# Shaping a nanobody against a glutaredoxin domain

A leucine in a loop of the target, a glutaredoxin domain-containing protein from Bacillota, lies against the second binding loop (CDR2) of our starting nanobody. The site around it mixes oily side chains with acidic ones.

The target sequence: MKLIMYGTEICPDCVKAKEALMNSKDIELDYRNITDNTATLKEFLSYRDHDELFTQVKEDGRIGIPFFILEDGTKTLEISDFILLDTIEDDNTKNSCSIDGKGHC

The starting nanobody: QVQLQESGGGLVQAGGSLRLSCAVSGISFSISLMYWYRQAPGKQRELVAIIDITGLTRYADSAKGRFTISRDNTKNTVYLQMDNLKPEDTAVYYCNAYRRGTHYWGQGTQVTVSS

Structure prediction before any mutation:
């Protein structure tokens, strides 16, 4: 199945999510790195600026990544909505980055 | 309009096998998390197995090595293969789908394991 992910290599949550999805044989991951070029960044910002999913993200001063678009067009910021993460961690790697490096990116 | 229909339950002797099926309609099955739960008389409902959209699985300790969850996206069906059944596996087994923050439940199928 096809899955779109917007993220960047400097976001720990994005790296973790990308690895989990790349290791799945059943996923055709369309990974879009928002720090590779301005075209990709503009694509992401068109969602971030207009979609209600990002209302709280903007209030909190977060980026809003990793961002997923599922095969049926469903948009989510939570990989756990559709994937079991293989890593069962007690540490804070689950906390995504924010402006201060804590919480969601 | 969302419907989950379990089947394949019944009476089986200890050490036997059963295959449960759950047919799903009214949601996008291929992008739904699928669960099997069970509830024995007088006990709380407990998780048995999970399968995600990639086919990655997780099992309760009581099910590991004996039970196998699988899915067929062409038939919108999730399965639970139960091998080496024990009397303590006797329960009503429920199919569950998770989609967009909502859990959808089937009506359940009875599994009875005699010693």
């Amino acid at each position: 199945m096809k899955l779109i992910m917007y993220g960047t290599e400097i976001c720990p949550d994005c790296v973790k999510a990308k690895e989990a999805l790349m290791n799945s044989k059943d996923i055709e991951l369309d990974y879009r790195n928002i720090t590779d070029n301005t075209a990709t960044l503009k694509e992401f910002l068109s969602y971030r600026d207009h979609d209600e999913l990002f209302t709280q993200v903007k209030e909190d001063g977060r980026i809003g990544i990793p961002f997923f678009i599922l095969e049926d067009g469903t948009k989510t910021l939570e990989i756990s909505d559709f994937i079991l993460l293989d890593t069962i961690e007690d540490d804070n790697t689950k906390n995504s980055c924010s402006i201060d490096g804590k919480g969601h990116c | 309009q969302v419907q989950l229909q379990e089947s394949g339950g019944g009476l089986v002797q200890a050490g036997g096998s059963l295959r449960l099926s759950c047919a799903v309609s009214g949601i996008s099955f291929s992008i739904s998390l699928m669960y099997w739960y069970r509830q024995a008389p007088g006990k709380q409902r407990e998780l048995v197995a999970i399968i995600d959209i990639t086919g990655l699985t997780r099992y309760a300790d009581s099910a590991k090595g004996r039970f196998t969850i699988s899915r067929d996206n062409t038939k919108n069906t999730v399965y639970l293969q139960m091998d080496n059944l024990k009397p303590e596996d006797t329960a009503v087994y429920y199919c569950n789908a998770y989609r967009r923050g909502t859990h959808y439940w089937g009506q359940g199928t009875q599994v009875t394991v005699s010693s």

That leucine is the target's L84, with numbering running sequentially along each chain and following no antibody scheme. The nanobody's CDR1 meets target M1, D72, D81 and F82, while CDR3 reaches target D72, T74 and D81. All structures and binding effects here are computed, not measured.

Trial 1. Carrying T54G, the nanobody is predicted to bind more strongly than the starting design. The CDR2 threonine rests against target S24, I27 and I83, whereas glycine only grazes these and target K25 and D26. Binder I53 also loses its contact with target I83. Removing the side chain may let the loop sit more comfortably against the target. The change is kept.

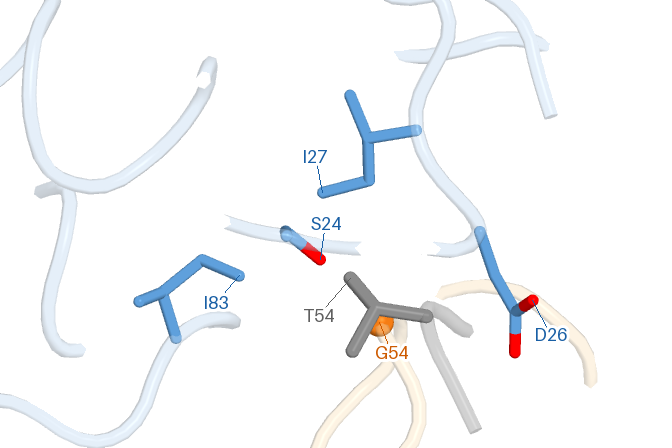
T54G beside target S24, D26, I27 and I83, with the old side chain in gray, the new residue in orange and the target in blue. Here and below, any dashes link polar atoms that lie close in one sampled model; some don't hold up in repeat predictions, and the text doesn't count them.

Trial 2. The way I read the prediction, L33N is a large loss for binding. In the best design so far, this CDR1 leucine lies against target D81 and F82. With asparagine, the nanobody cannot be placed reliably on the target. A polar amide is probably a poor substitute for leucine beside a phenylalanine, and L33 stays.

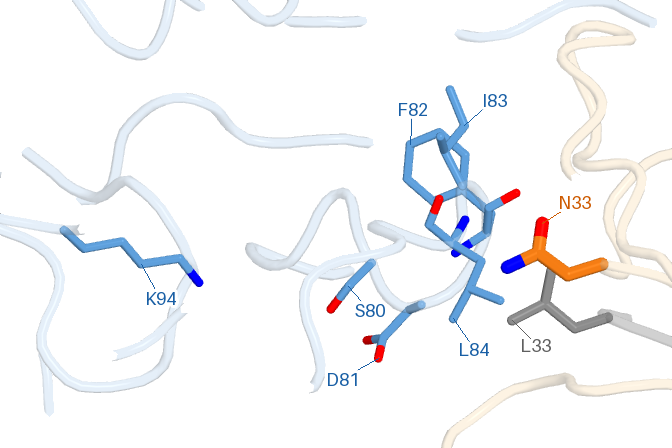
L33N with target S80, D81, F82, I83, L84 and K94.

Trial 3. Introduced into the best design so far, L33R, I53P and G54D produce a large loss in predicted binding. No dependable binding position emerges. Binder I53 normally nestles against target M1, I27 and F82 and forms a backbone hydrogen bond with that phenylalanine. Proline could distort this arrangement, but the new charges at 33 and 54 may matter too. All are dropped.

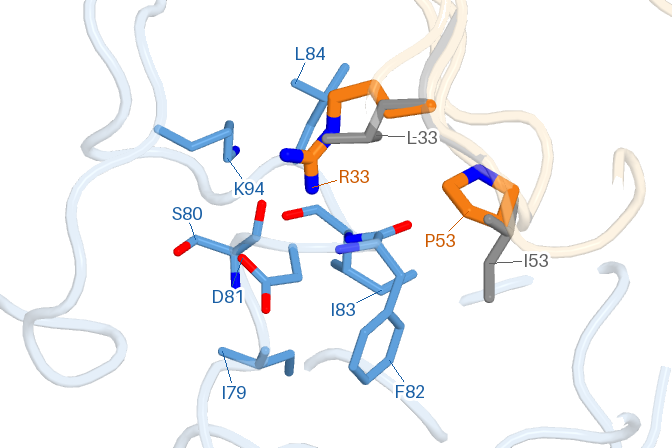
L33R and I53P laid onto the earlier design's pose, near target I79 through L84.

Trial 4. Against the best design so far, the variant with S30N and Y98H loses on predicted affinity. Binder S30 only brushes target M1 and E71, and Y98 in CDR3 just reaches target D81. Such light contacts do little to explain the loss, and the variant's placement is too uncertain to help. Neither change is kept.

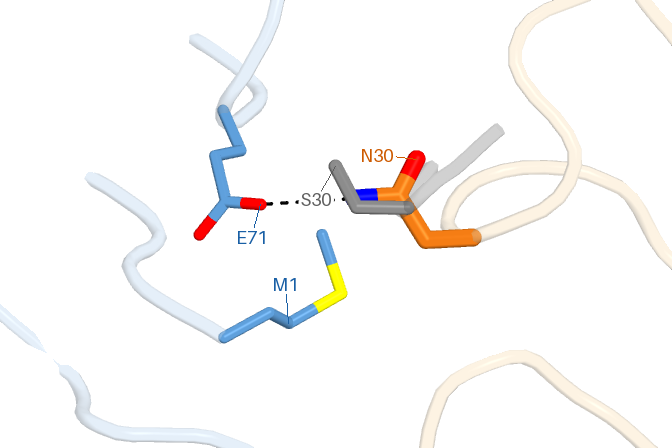
S30N near target M1 and E71.

Trial 5. Summary for L56G: a large predicted improvement. The CDR2 leucine leans on target L84, which glycine hardly reaches, so the contacts alone do not explain the gain. Perhaps glycine gives the target's leucine more room, or lets CDR2 take a more favorable shape. G56 joins G54 in the best design so far.

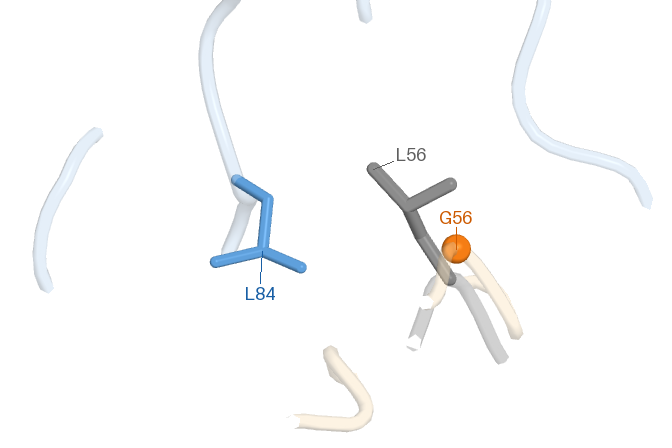
L56G next to target L84.

Trial 6. With D52I, the nanobody is expected to bind the target far less avidly. The CDR2 aspartate sits against target I83 and L84 and hydrogen bonds to the latter's backbone. Isoleucine looks suited to those oily neighbors, but its side chain cannot make that bond, which may be why no convincing complex appears. D52 stays.

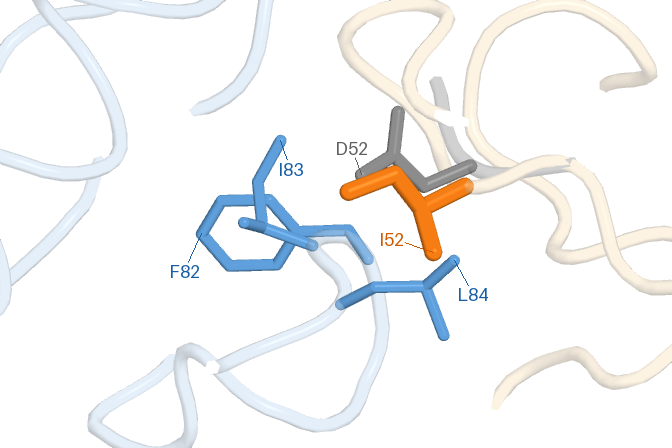
D52I laid onto the earlier design's pose, with target F82, I83 and L84.

Trial 7. Carrying G56R, the nanobody is predicted to be a weaker binder than the best design so far. Arginine restores the packing against target L84 that glycine lacks, and adds a hydrogen bond to its backbone. Both leucine and arginine thus touch more and fare worse, suggesting that bulk here costs more than it earns. G56 remains.

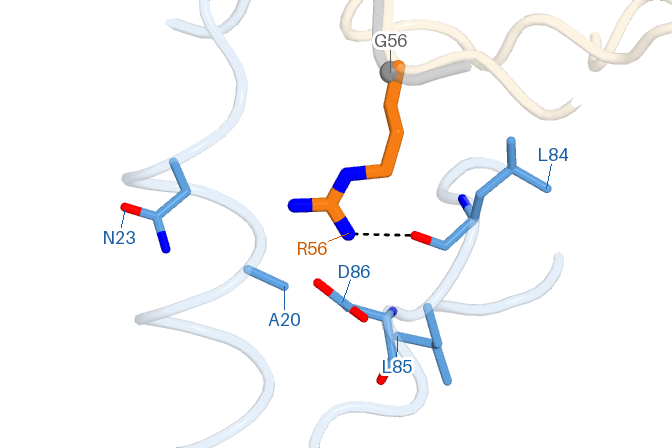
G56R among target A20, N23, L84, L85 and D86.

Trial 8. As I see the prediction, combining F29S, I31K and D52T is a heavy loss for binding. Binder F29 has no consistent target contact, but I31 lies against target M1, L70 and D72, and D52 bonds to the backbone of target L84. The variant has no reliable placement. Disturbing either contact, or the shape of CDR1, could be responsible, and the set is discarded.

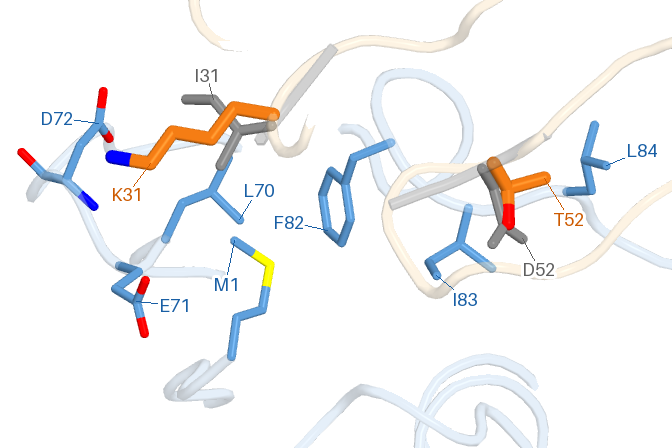
D52T and I31K laid onto the earlier design's pose, with target M1, L70, D72, I83 and L84 among the residues drawn.

Trial 9. Introduced alone into the best design so far, I31R produces a large loss in modelled binding. A positive charge might seem a good match for target D72, but the isoleucine also touches the hydrophobic target residues M1 and L70. Arginine is plausibly too long and polar for that spot, though there is no trustworthy complex to inspect. The change is dropped.

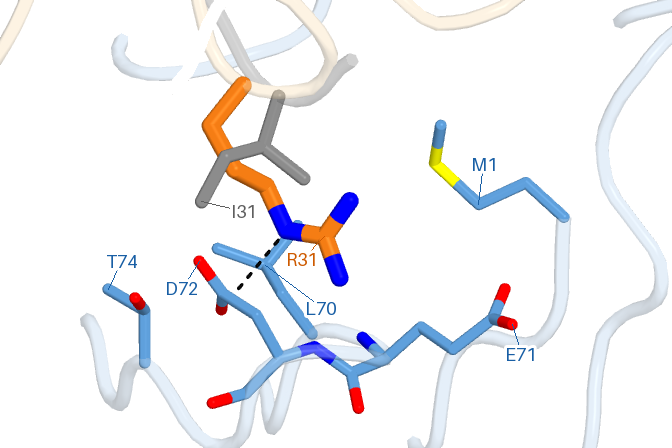
I31R with target M1, L70, E71, D72 and T74.

Trial 10. Against the best design so far, the I53K variant loses badly on computed affinity. Isoleucine fits among target M1, I27 and F82, all hydrophobic, while the lysine variant finds no convincing position. Burying a charge there is probably costly and could also unsettle the backbone hydrogen bond to target F82. I53 stays.

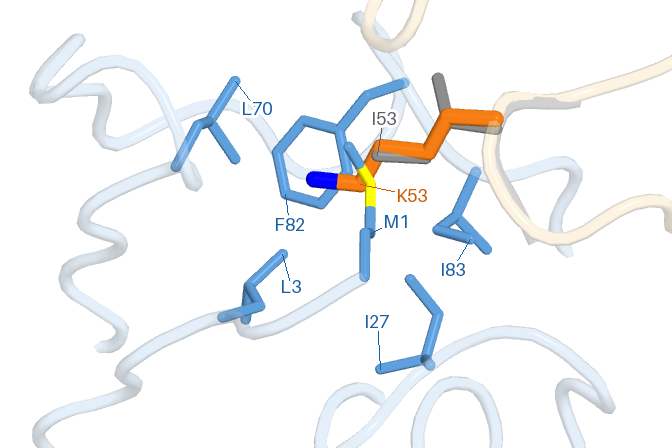
I53K laid onto the earlier design's pose, among target M1, L3, I27, L70, F82 and I83.

Trial 11. Summary for S30V, I50W and R99Y: a predicted setback. V30 makes fuller contact with target M1, W50 still meets target L84, and binder R58 and R100 pick up target D86 and T74, respectively. However, R99's salt bridge to target D72 and hydrogen bond to target T74 give way to a tyrosine hydrogen bond to that aspartate. The lost charge pair is one suspect and tryptophan's bulk another. None of the changes is kept.

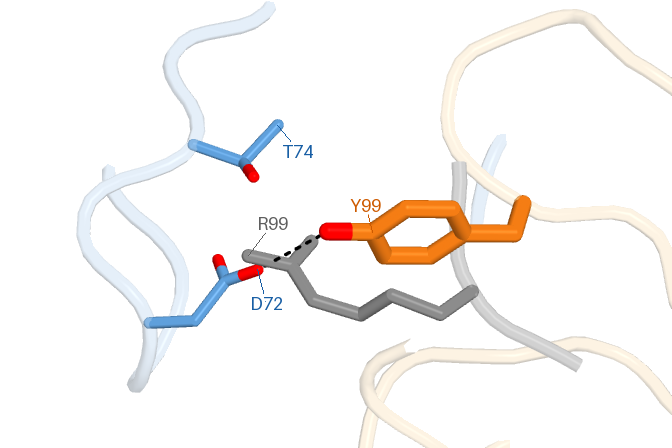
R99Y beside target D72 and T74.

Trial 12. With I31T, I50V and T57V, the nanobody is expected to bind more avidly. T31 gives up target M1 but stays against target L70 and D72, adding a hydrogen bond to the aspartate. V50 keeps its contact with target L84, which position 57 still only skims, and binder R100 comes to rest on target T74. The credit cannot be divided, and all three changes go forward.

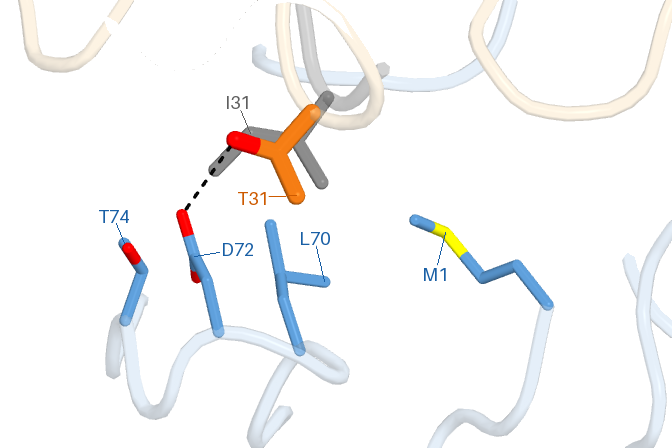
I31T with target M1, L70, D72 and T74.

Trial 13. Carrying L33P and D52S, the nanobody is predicted to be a much weaker binder than the best design so far. Its position on the target becomes uncertain. Proline replaces the leucine that covers target D81 and F82, and serine may be too short to reach the backbone of target L84 as aspartate does. Either could account for the loss, and both are rejected.

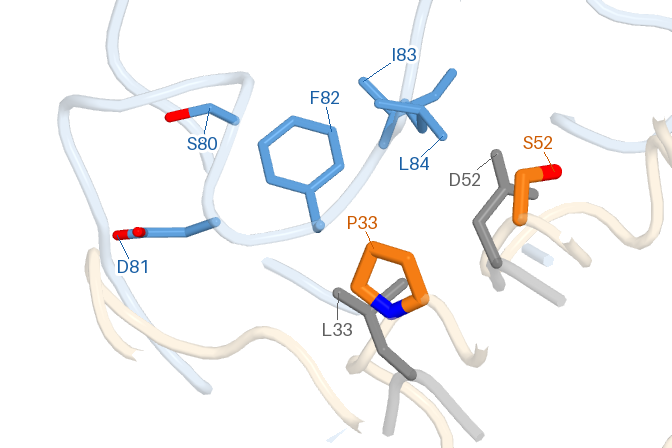
L33P and D52S along target S80 through L84.

Trial 14. To my eye, the prediction makes S28E with G54D a large loss for binding. By now, binder S28 hydrogen bonds to target D72, and the backbone of G54 bonds to target S24 and to the backbone of target K25 and D26. The variant cannot be placed with confidence. Each change brings an acid near a target aspartate, so repulsion is plausible, as is crowding at 54. Neither is kept.

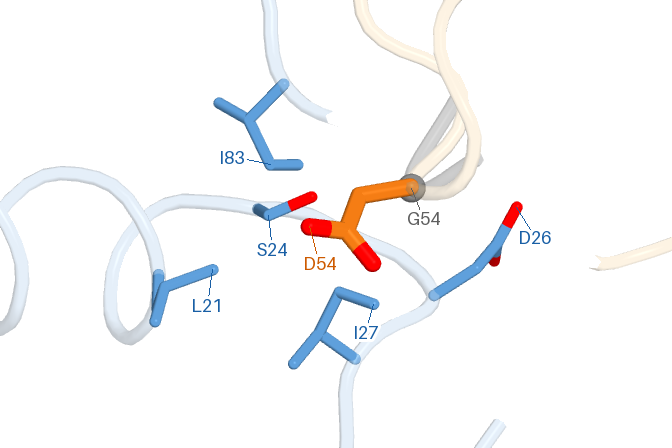
G54D laid onto the earlier design's pose, near target L21, S24, D26, I27 and I83.

Trial 15. Introduced into the best design so far, T31V and R100P produce a gain in predicted binding. Valine loses threonine's hydrogen bond but regains target M1 while holding target L70 and D72. In CDR3, proline meets target D81 where arginine met target T74. Binder S28 now packs against target D72, and G54 loses its backbone bond with target K25. Better hydrophobic fit or a stiffer CDR3 might explain the gain. Both changes are kept.

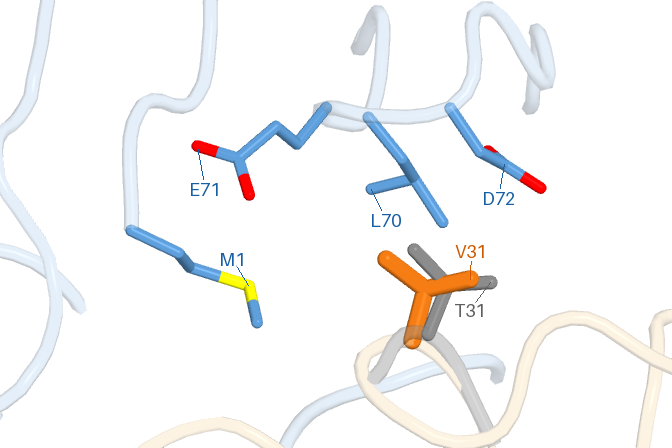
T31V beside target M1, L70, E71 and D72.

Trial 16. Against the best design so far, the Y98R variant loses on predicted affinity. Tyrosine now both lies against target D81 and hydrogen bonds to it. Arginine instead forms a salt bridge there and a hydrogen bond to the backbone of target S80. That sounds attractive, but the ring's packing may be worth more than a charge pair on a flexible side chain. Y98 stays.

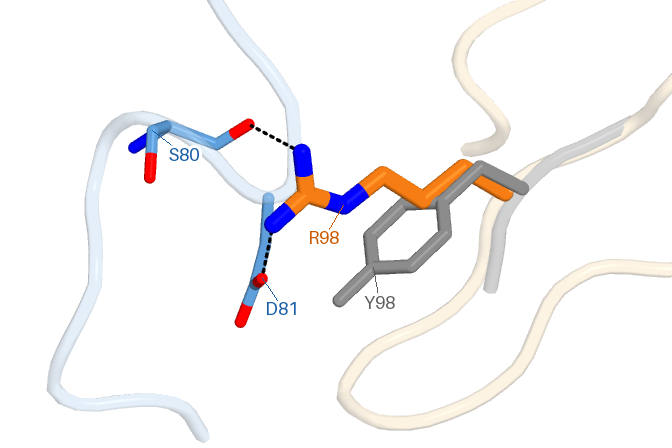
Y98R with target S80 and D81.

Trial 17. Summary for I53L and V57Y: a setback in modelled binding. L53 retains isoleucine's contacts with target M1, I27 and F82, including the backbone hydrogen bond, and Y57 grazes target L84 just as valine does. The contacts leave this loss unexplained, and both changes are dropped.

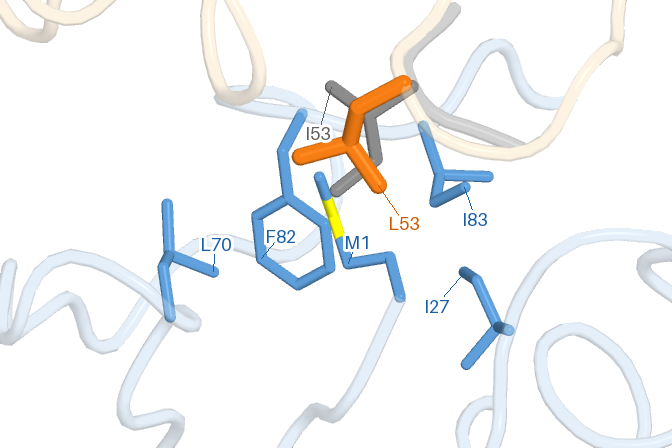
I53L among target M1, I27, L70, F82 and I83.

Trial 18. With V31R, G54T and P100R, the nanobody is expected to bind far less avidly. These changes replace the valine against target M1, L70 and D72, the glycine bonded to target S24, and the proline on target D81. No reliable complex results. The loss fits trials 1 and 9, where threonine at 54 and arginine at 31 are each the poorer option, though their shares here are unknown. The set is discarded.

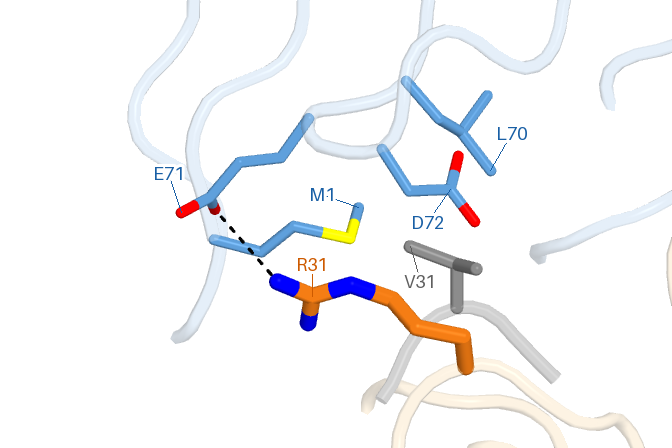
V31R near target M1, L70, E71 and D72.

The best design overall comes from trial 15. It differs from the start by I31V, I50V, T54G, L56G, T57V and R100P, and is predicted to bind much more strongly, with a confidently modelled interface.

The final nanobody: QVQLQESGGGLVQAGGSLRLSCAVSGISFSVSLMYWYRQAPGKQRELVAVIDIGGGVRYADSAKGRFTISRDNTKNTVYLQMDNLKPEDTAVYYCNAYRPGTHYWGQGTQVTVSS

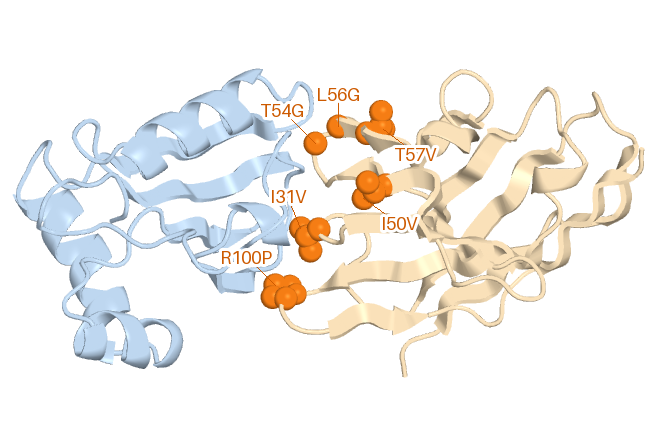
The whole final complex, with the target in pale blue, the nanobody in pale orange and the side chains that differ from the start as orange spheres.

So what does this target want? The predictions favor hydrophobic contacts backed by hydrogen bonds to the target's backbone. On the binder, that means isoleucine at 53 against target M1, I27 and F82, leucine at 33 against target D81 and F82, and aspartate at 52 to bond with the backbone of target L84. They favor glycine at 54 and 56, the only gains traced to single changes. Compact, uncharged side chains at 31 and 50 and proline at 100 also belong to the best design, although their benefits appear only in combinations.

For the target's acids, the predictions favor keeping binder Y98 on target D81 and, less certainly, R99 paired with target D72. They argue against long, charged side chains at 31 and 53, a polar replacement at 33, giving up the aspartate at 52, and added bulk at 54 or 56, even when that bulk makes extra contacts.